User: How does a binder grip a site that mixes exposed hydrophobic side chains with charges of both signs? The target is an RNA-binding S4 domain-containing protein from a candidate division Zixibacteria bacterium, and the binder is a nanobody.

Target sequence: MRLDDFLSTVGLIKRRTVAKEMALGGLIKINNNRAKPAHDVKVGDIISISGSHPVTVEITAVPTGNVSKEARSSYFKIV

Starting nanobody: EVQLVESGGGLVQPGGSLRLSCAASGFSISLDYLSWVRQAPGKGLEWIGRILLLGNTAYNPSLKSLVTISRDNSKNTLYLQMNSLRAEDTATYYCARENLYYYLSDDDFDIWGQGTTVTVSS

Backbone model:
Amino acid sequence: MRLDDFLSTVGLIKRRTVAKEMALGGLIKINNNRAKPAHDVKVGDIISISGSHPVTVEITAVPTGNVSKEARSSYFKIV
Amino acid sequence: EVQLVESGGGLVQPGGSLRLSCAASGFSISLDYLSWVRQAPGKGLEWIGRILLLGNTAYNPSLKSLVTISRDNSKNTLYLQMNSLRAEDTATYYCARENLYYYLSDDDFDIWGQGTTVTVSS
Repeated sequence: MRLDDFLSTVGLIKRRTVAKEMALGGLIKINNNRAKPAHDVKVGDIISISGSHPVTVEITAVPTGNVSKEARSSYFKIV
Repeated sequence: EVQLVESGGGLVQPGGSLRLSCAASGFSISLDYLSWVRQAPGKGLEWIGRILLLGNTAYNPSLKSLVTISRDNSKNTLYLQMNSLRAEDTATYYCARENLYYYLSDDDFDIWGQGTTVTVSS
């Protein structure tokens, strides 16, 4: 699953286009490295999101379909 | 602290032009998404458009021909240029910071200005 798709699907960032722009702008890192929007994510990856609301998360699962609002937090944990 | 302050509203004749300003403090507009939203008297909120992190703009399709959004990062200020104004453009105009993150809130905006009023009348 692409980084930009993961971020929007699990609700870390509301829109995929915003996630893509933030990654292109250097605001998103995976395992301390700048990440492209198309980067494939995996369980155990550490994503840091910079900006006005900085957050760091660990991926605990990768979705295979749509994610309900209530299930969003089951795919990551804040570290 | 975190604040948005609109200015530049007033009375303008039909066919006129007006530029609104939104001065931000407590955060950098280059790191966030800002929108313009308006509310005509007795009506609901109408989204006008937004400026994106890299400076591209997106507009409400029904308003796209009337408005241009820009920003000046050195002044931390967002602008709304309005042209060919009509009586139906009479409204209070707000700038608002978008909430980009569902994990914080479902709200679309987390910071609002107090608004600036535009009256289009002869």

Advisor: It has to cover the nonpolar surface while giving any buried polar groups partners to replace water. Here the nanobody's CDR1 and CDR2 loops meet a target helix bearing V18, E21 and M22, while CDR3 runs along the target loop from G11 to K14. Numbering is sequential along each chain, without an antibody scheme. All structures and changes in binding are predictions, not measurements.

User: What does D32N/L52K/A58E/Y102L do in the first trial?

Advisor: It is predicted to be advantageous and becomes the incumbent, the design that the next swaps build on. Binder L102 keeps the backbone hydrogen bond with target G11 but loses tyrosine's contact with target R72. Binder N32 still bonds to target S52, K52 only grazes target E21, and E58 has no lasting contact. Nothing here clearly explains the gain, and no single swap can take the credit.

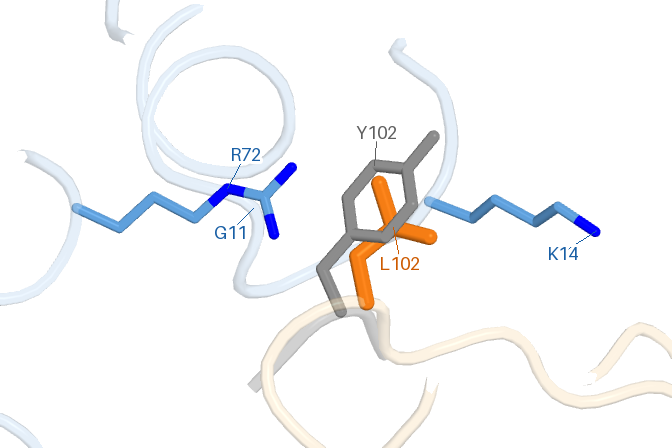
Y102L beside target G11, K14 and R72, with the old side chain gray, the new one orange and target residues blue. Dashes in these pictures mark polar contacts in a single prediction; the text goes by what most predictions agree on, which may be fewer bonds.

User: What about N56G in CDR2?

Advisor: A predicted gain, and it is carried forward. Neither residue holds a contact with the target, but nearby binder L54 recovers a backbone hydrogen bond to target E21 that the previous trial lost. Glycine may let the loop turn more comfortably.

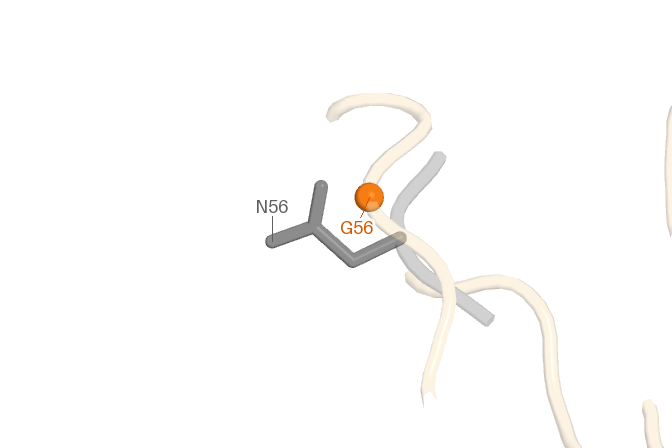
N56G, with no target residue near enough to draw.

User: And L53I, in the same loop?

Advisor: This is expected to help, so it joins the incumbent. Leucine lies against target E21, M22 and L27, whereas isoleucine meets only E21 in this model. The contacts don't explain the gain, though branching closer to the backbone might steady the loop.

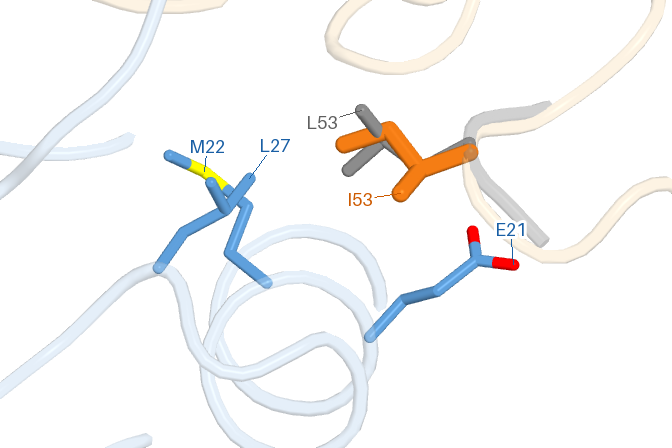
L53I with target E21, M22 and L27.

User: How does L31N/N32D in CDR1 fare?

Advisor: The pair is predicted to be advantageous, and both swaps stay. Binder N31 settles against target L27, which leucine only brushed, and the restored D32 renews a hydrogen bond to target S52 that had faded. Either could matter, and the gain comes despite binder L102 losing its backbone bond with target G11.

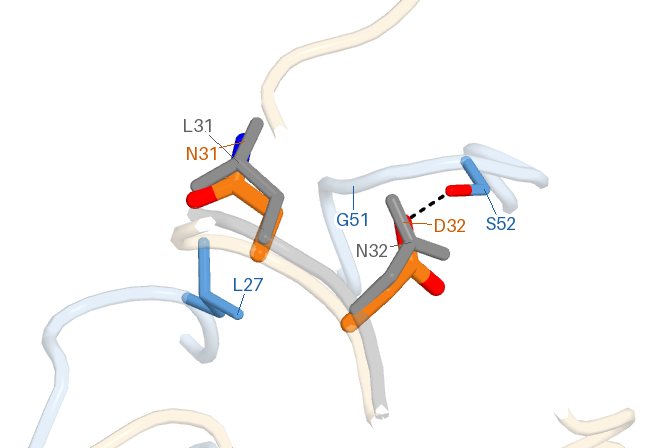
L31N/N32D with target L27, G51 and S52.

User: What happens with L54Y?

Advisor: A large predicted loss, so leucine stays. In the incumbent, binder L54 rests on target E21 and L24, and the backbones of both I53 and L54 bond to that glutamate. Tyrosine adds hydrogen bonds to the target backbone at L24 and G25, but both bonds to E21 disappear. Fitting the ring probably pulls CDR2 out of position.

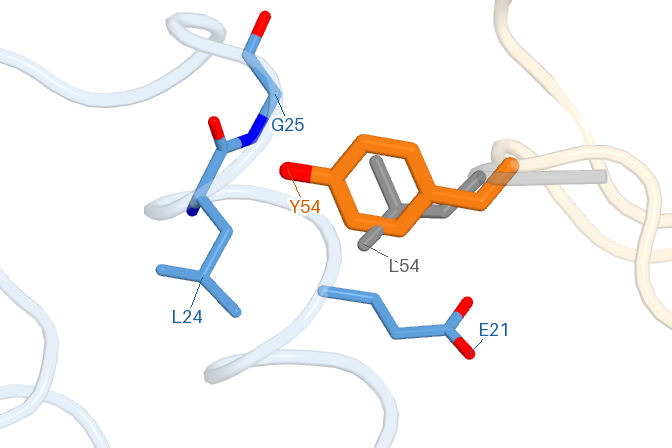
L54Y with target E21, L24 and G25.

User: And I53F/L54T/L102Y/Y103F?

Advisor: The set is predicted to be severely damaging and is dropped. Binder F53 still covers target M22 and L27, but T54 loses steady contact, and neither backbone bonds to target E21. In CDR3, Y102 keeps leucine's contacts, while F103 reaches target V55 and loses the backbone bond with target G11. New polar contacts to target K14 and R15 apparently cannot compensate.

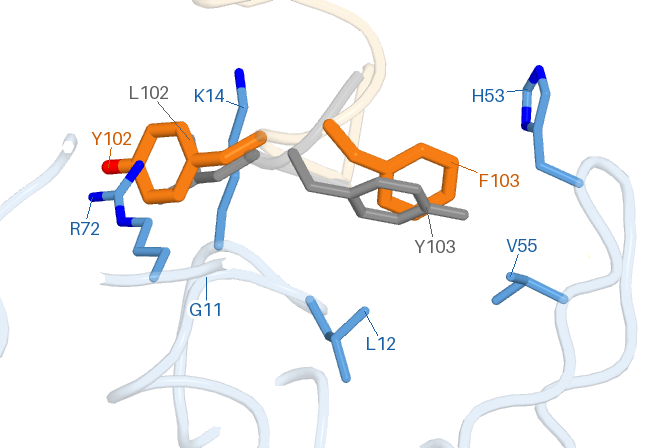
L102Y/Y103F with target G11, L12, K14, H53, V55 and R72.

User: What does going back with I53L do?

Advisor: It is expected to hurt, and isoleucine remains. Both side chains touch target M22 and L27 in this background, but with leucine, binder positions 53 and 54 lose their backbone bonds to target E21. That suggests side-chain shape influences how the backbone faces the glutamate.

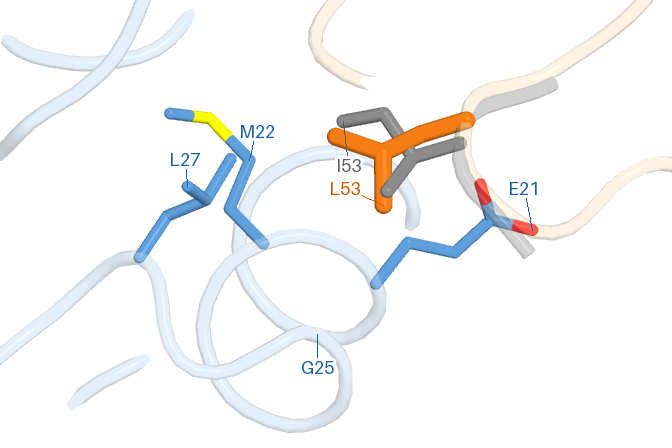
I53L with target E21, M22, G25 and L27.

User: How about L100F in CDR3?

Advisor: That trial gives a predicted loss and is set aside. Phenylalanine keeps the backbone bond with target K14 and the contact with V18, and also reaches target M22. Binder Y101 loses its own contact with that methionine, so the ring may simply displace a useful neighbour.

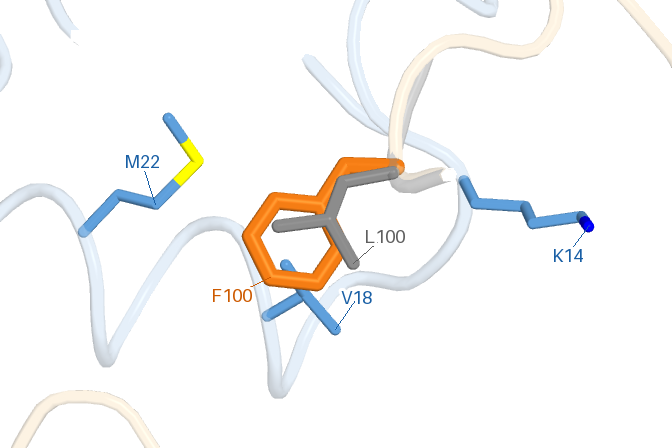
L100F with target K14, V18 and M22.

User: What about Y33R in CDR1?

Advisor: It is predicted to be tolerated, with no clear change, so the incumbent keeps tyrosine. Arginine lies against target V18 and E21 as tyrosine does, and adds a salt bridge to E21. Meanwhile binder L54 loses its packing and backbone bond there, so the new charge pair may only trade one interaction for another.

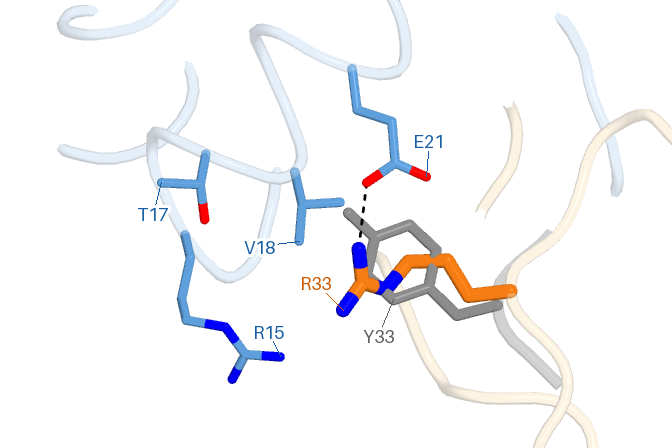
Y33R with target R15, T17, V18 and E21.

User: And Y33W/Y101L/Y103N/D110P?

Advisor: This is expected to hurt badly and is discarded. No reliable bound arrangement emerges, so the new contacts are unknown. The replaced tyrosines cover much of the target's nonpolar surface, including L12, I13, V18 and M22. Disturbing that cover, or constraining CDR3 with proline, could be responsible.

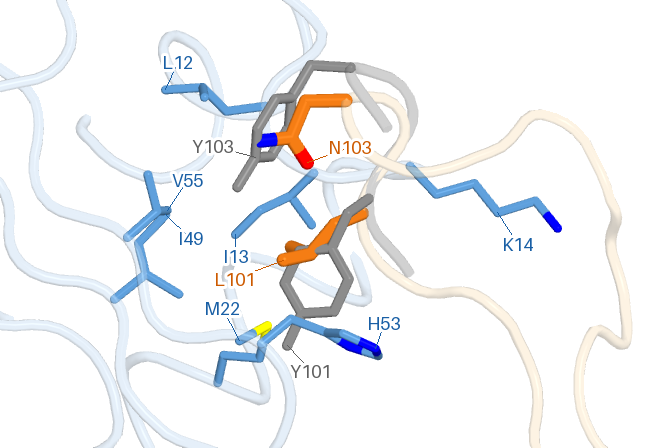
Y101L/Y103N with target L12, I13, K14, M22, I49, H53 and V55.

User: What does I53F do by itself?

Advisor: It brings a large predicted loss, leaving the incumbent unchanged. The ring touches target E21, M22 and L27, but the residue's backbone bond to E21 goes. Binder N31, L54 and Y101 also lose their contacts with target L27, L24 and M22, respectively. Phenylalanine seems too bulky to let its neighbours sit properly.

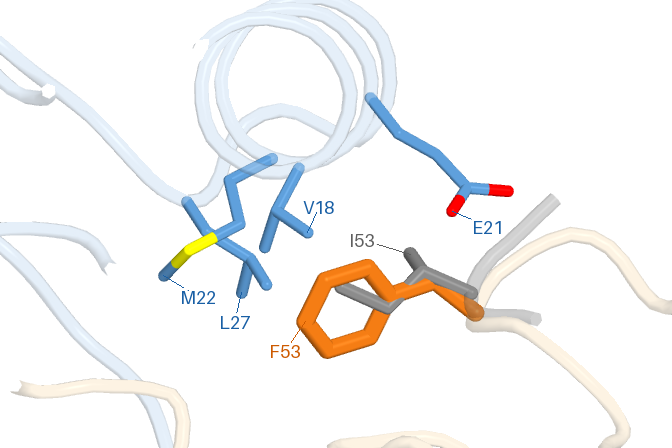
I53F with target V18, E21, M22 and L27.

User: And L54P?

Advisor: Proline is predicted to be highly damaging and is not kept. It has no backbone NH, so it cannot donate the hydrogen bond that leucine gives target E21. Binder I53 loses its matching bond, and the contact with target L24 goes too. These losses plausibly account for the result.

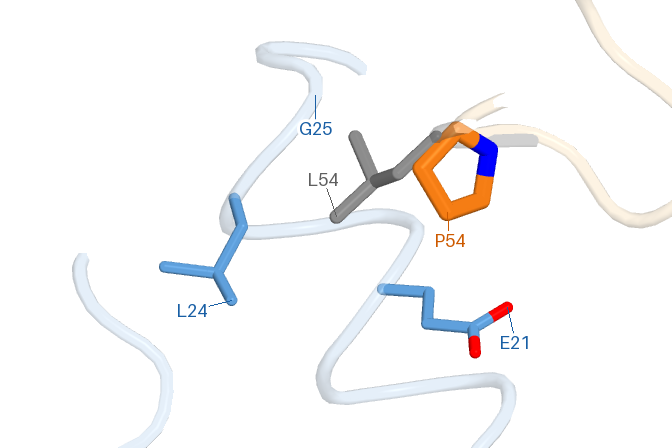
L54P with target E21, L24 and G25.

User: What comes of F27L/D32Y/L54K/L102Y?

Advisor: A large predicted loss, so the incumbent stands. The complex is too uncertain to read contacts from. The swaps remove binder D32, which bonds to target S52, and binder L54, which rests on the target helix, but their effects cannot be separated from the others.

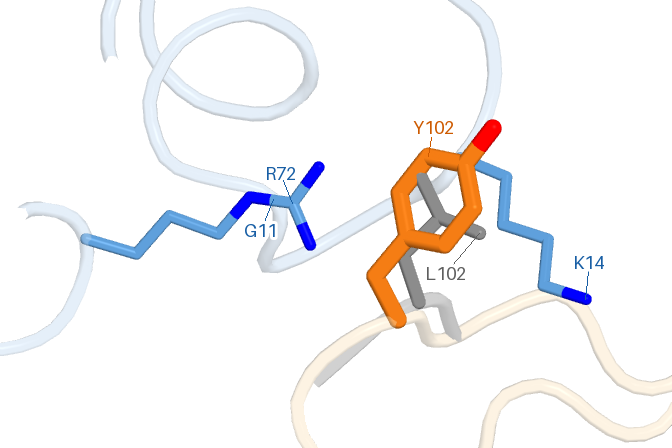
L102Y with target G11, K14 and R72.

User: How does L102F/L104G fare?

Advisor: The pair is expected to hurt and is left behind. Binder F102 touches target G11, K14 and R72, as leucine does, while G104 has no side chain to lay against target H53. Binder Y103 picks up that histidine but loses its backbone bond with target G11, suggesting an unhelpful shift in CDR3.

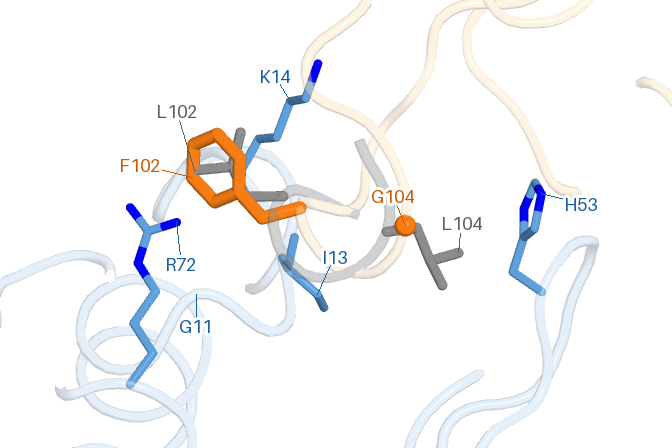
L102F/L104G with target G11, I13, K14, H53 and R72.

User: What about L100V?

Advisor: Valine is predicted to be damaging, so leucine is retained. The backbone bond with target K14 and the contact with V18 both persist, leaving no obvious cause. The shorter side chain may fill the space less well.

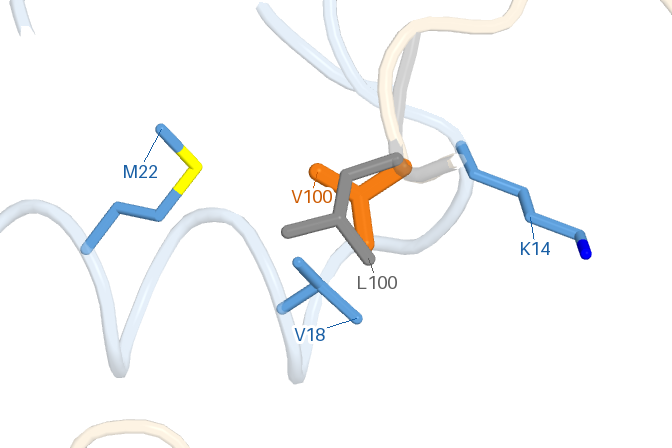
L100V with target K14, V18 and M22.

User: And L100W?

Advisor: Here the predicted loss is large, and leucine again stays. Tryptophan keeps the same contacts with target K14 and V18, so they offer no explanation. Taken with valine and phenylalanine, it suggests a space suited to leucine's size and shape.

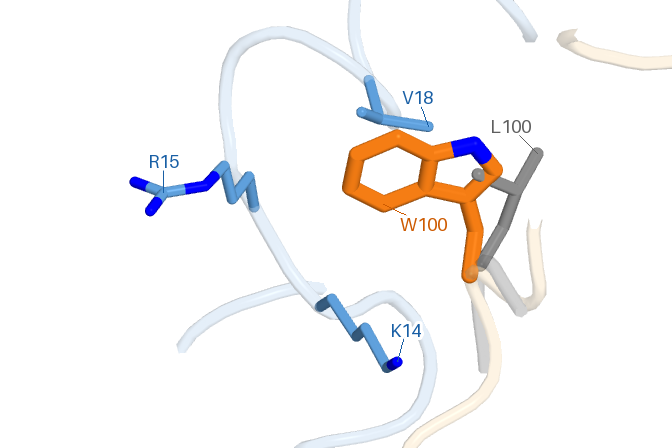
L100W with target K14, R15 and V18.

User: What does R97L/Y103W/L104T/D106E do?

Advisor: It is expected to hurt greatly and is not adopted. Binder L97 cannot make arginine's hydrogen bond to target S52, and W103 gains target V55 while losing the backbone bond with target G11. Binder T104 still touches target H53, and E106 preserves the salt bridge with target K69. The lost hydrogen bonds are possible causes, though neither is isolated.

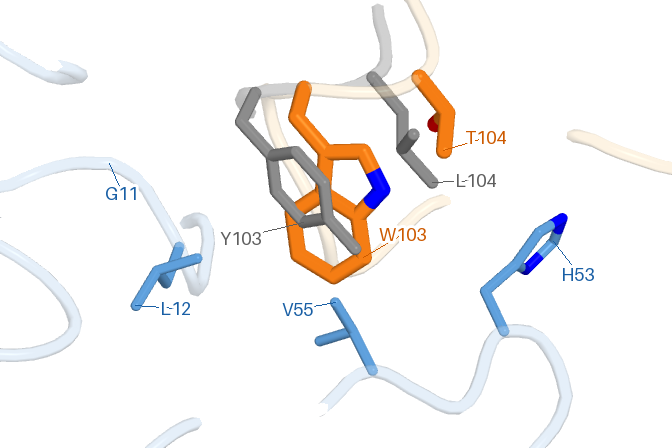
Y103W/L104T with target G11, L12, H53 and V55.

User: And N31L/K52E/I53F/N99G?

Advisor: This trial gives a large predicted loss, and the incumbent holds. Binder E52 puts a negative charge beside target E21, where lysine had rested. Binder L31 shifts from target L27 to G51, while position 99 still only skims target K14. Binder F53 keeps its backbone bond this time, but L54 loses target L24. Since I53F is strongly unfavorable alone, charge repulsion need not be the main cause.

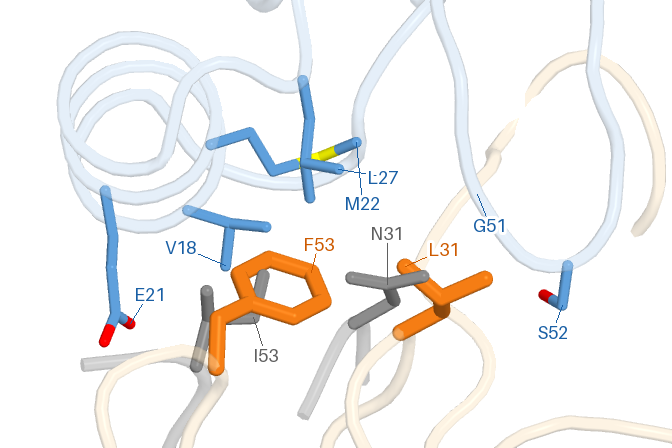
N31L/I53F with target V18, E21, M22, L27, G51 and S52.

User: Which design is best overall?

Advisor: The incumbent from the fourth trial, which differs from the start by L31N/L52K/L53I/N56G/A58E/Y102L. It represents a large predicted gain, with moderate confidence in the modelled interface.

Final sequence: EVQLVESGGGLVQPGGSLRLSCAASGFSISNDYLSWVRQAPGKGLEWIGRIKILGGTEYNPSLKSLVTISRDNSKNTLYLQMNSLRAEDTATYYCARENLYLYLSDDDFDIWGQGTTVTVSS

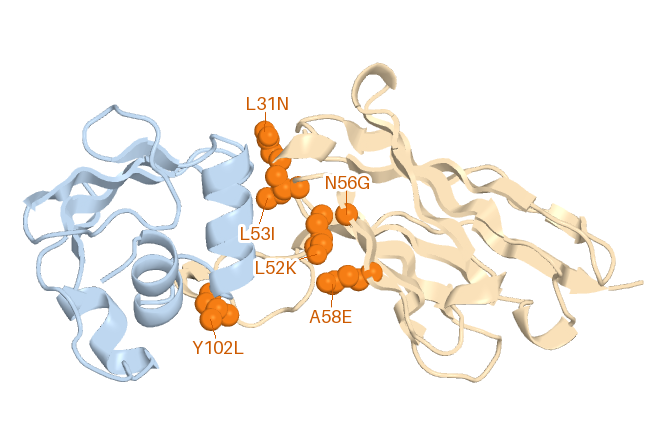
The whole final complex, with the target pale blue, the binder pale orange and side chains that differ from the start as orange spheres.

User: So what does this target want from a binder?

Advisor: The predictions favor a CDR2 that offers its backbone to target E21, with isoleucine at binder position 53 against target M22 and L27, leucine at 54 against target L24, and glycine at 56. In CDR1 they favor N31 and D32 as a pair, while position 33 accepts tyrosine or arginine.

In CDR3, the favored design pairs the backbones of L100 and Y103 with target K14 and G11, and leucine is the best residue tried at 100. Binder Y101, L102 and L104 supply packing, R97 bonds to target S52, and acidic E98 and D106 meet target K14 and K69, although none of these is tested alone.

The predictions argue against phenylalanine at binder position 53, tyrosine or proline at 54, and valine or aromatic rings at 100. Less certainly, they discourage a negative charge at 52 and replacing Y103. An added contact is not expected to help much if it costs the backbone hydrogen bonds to target E21.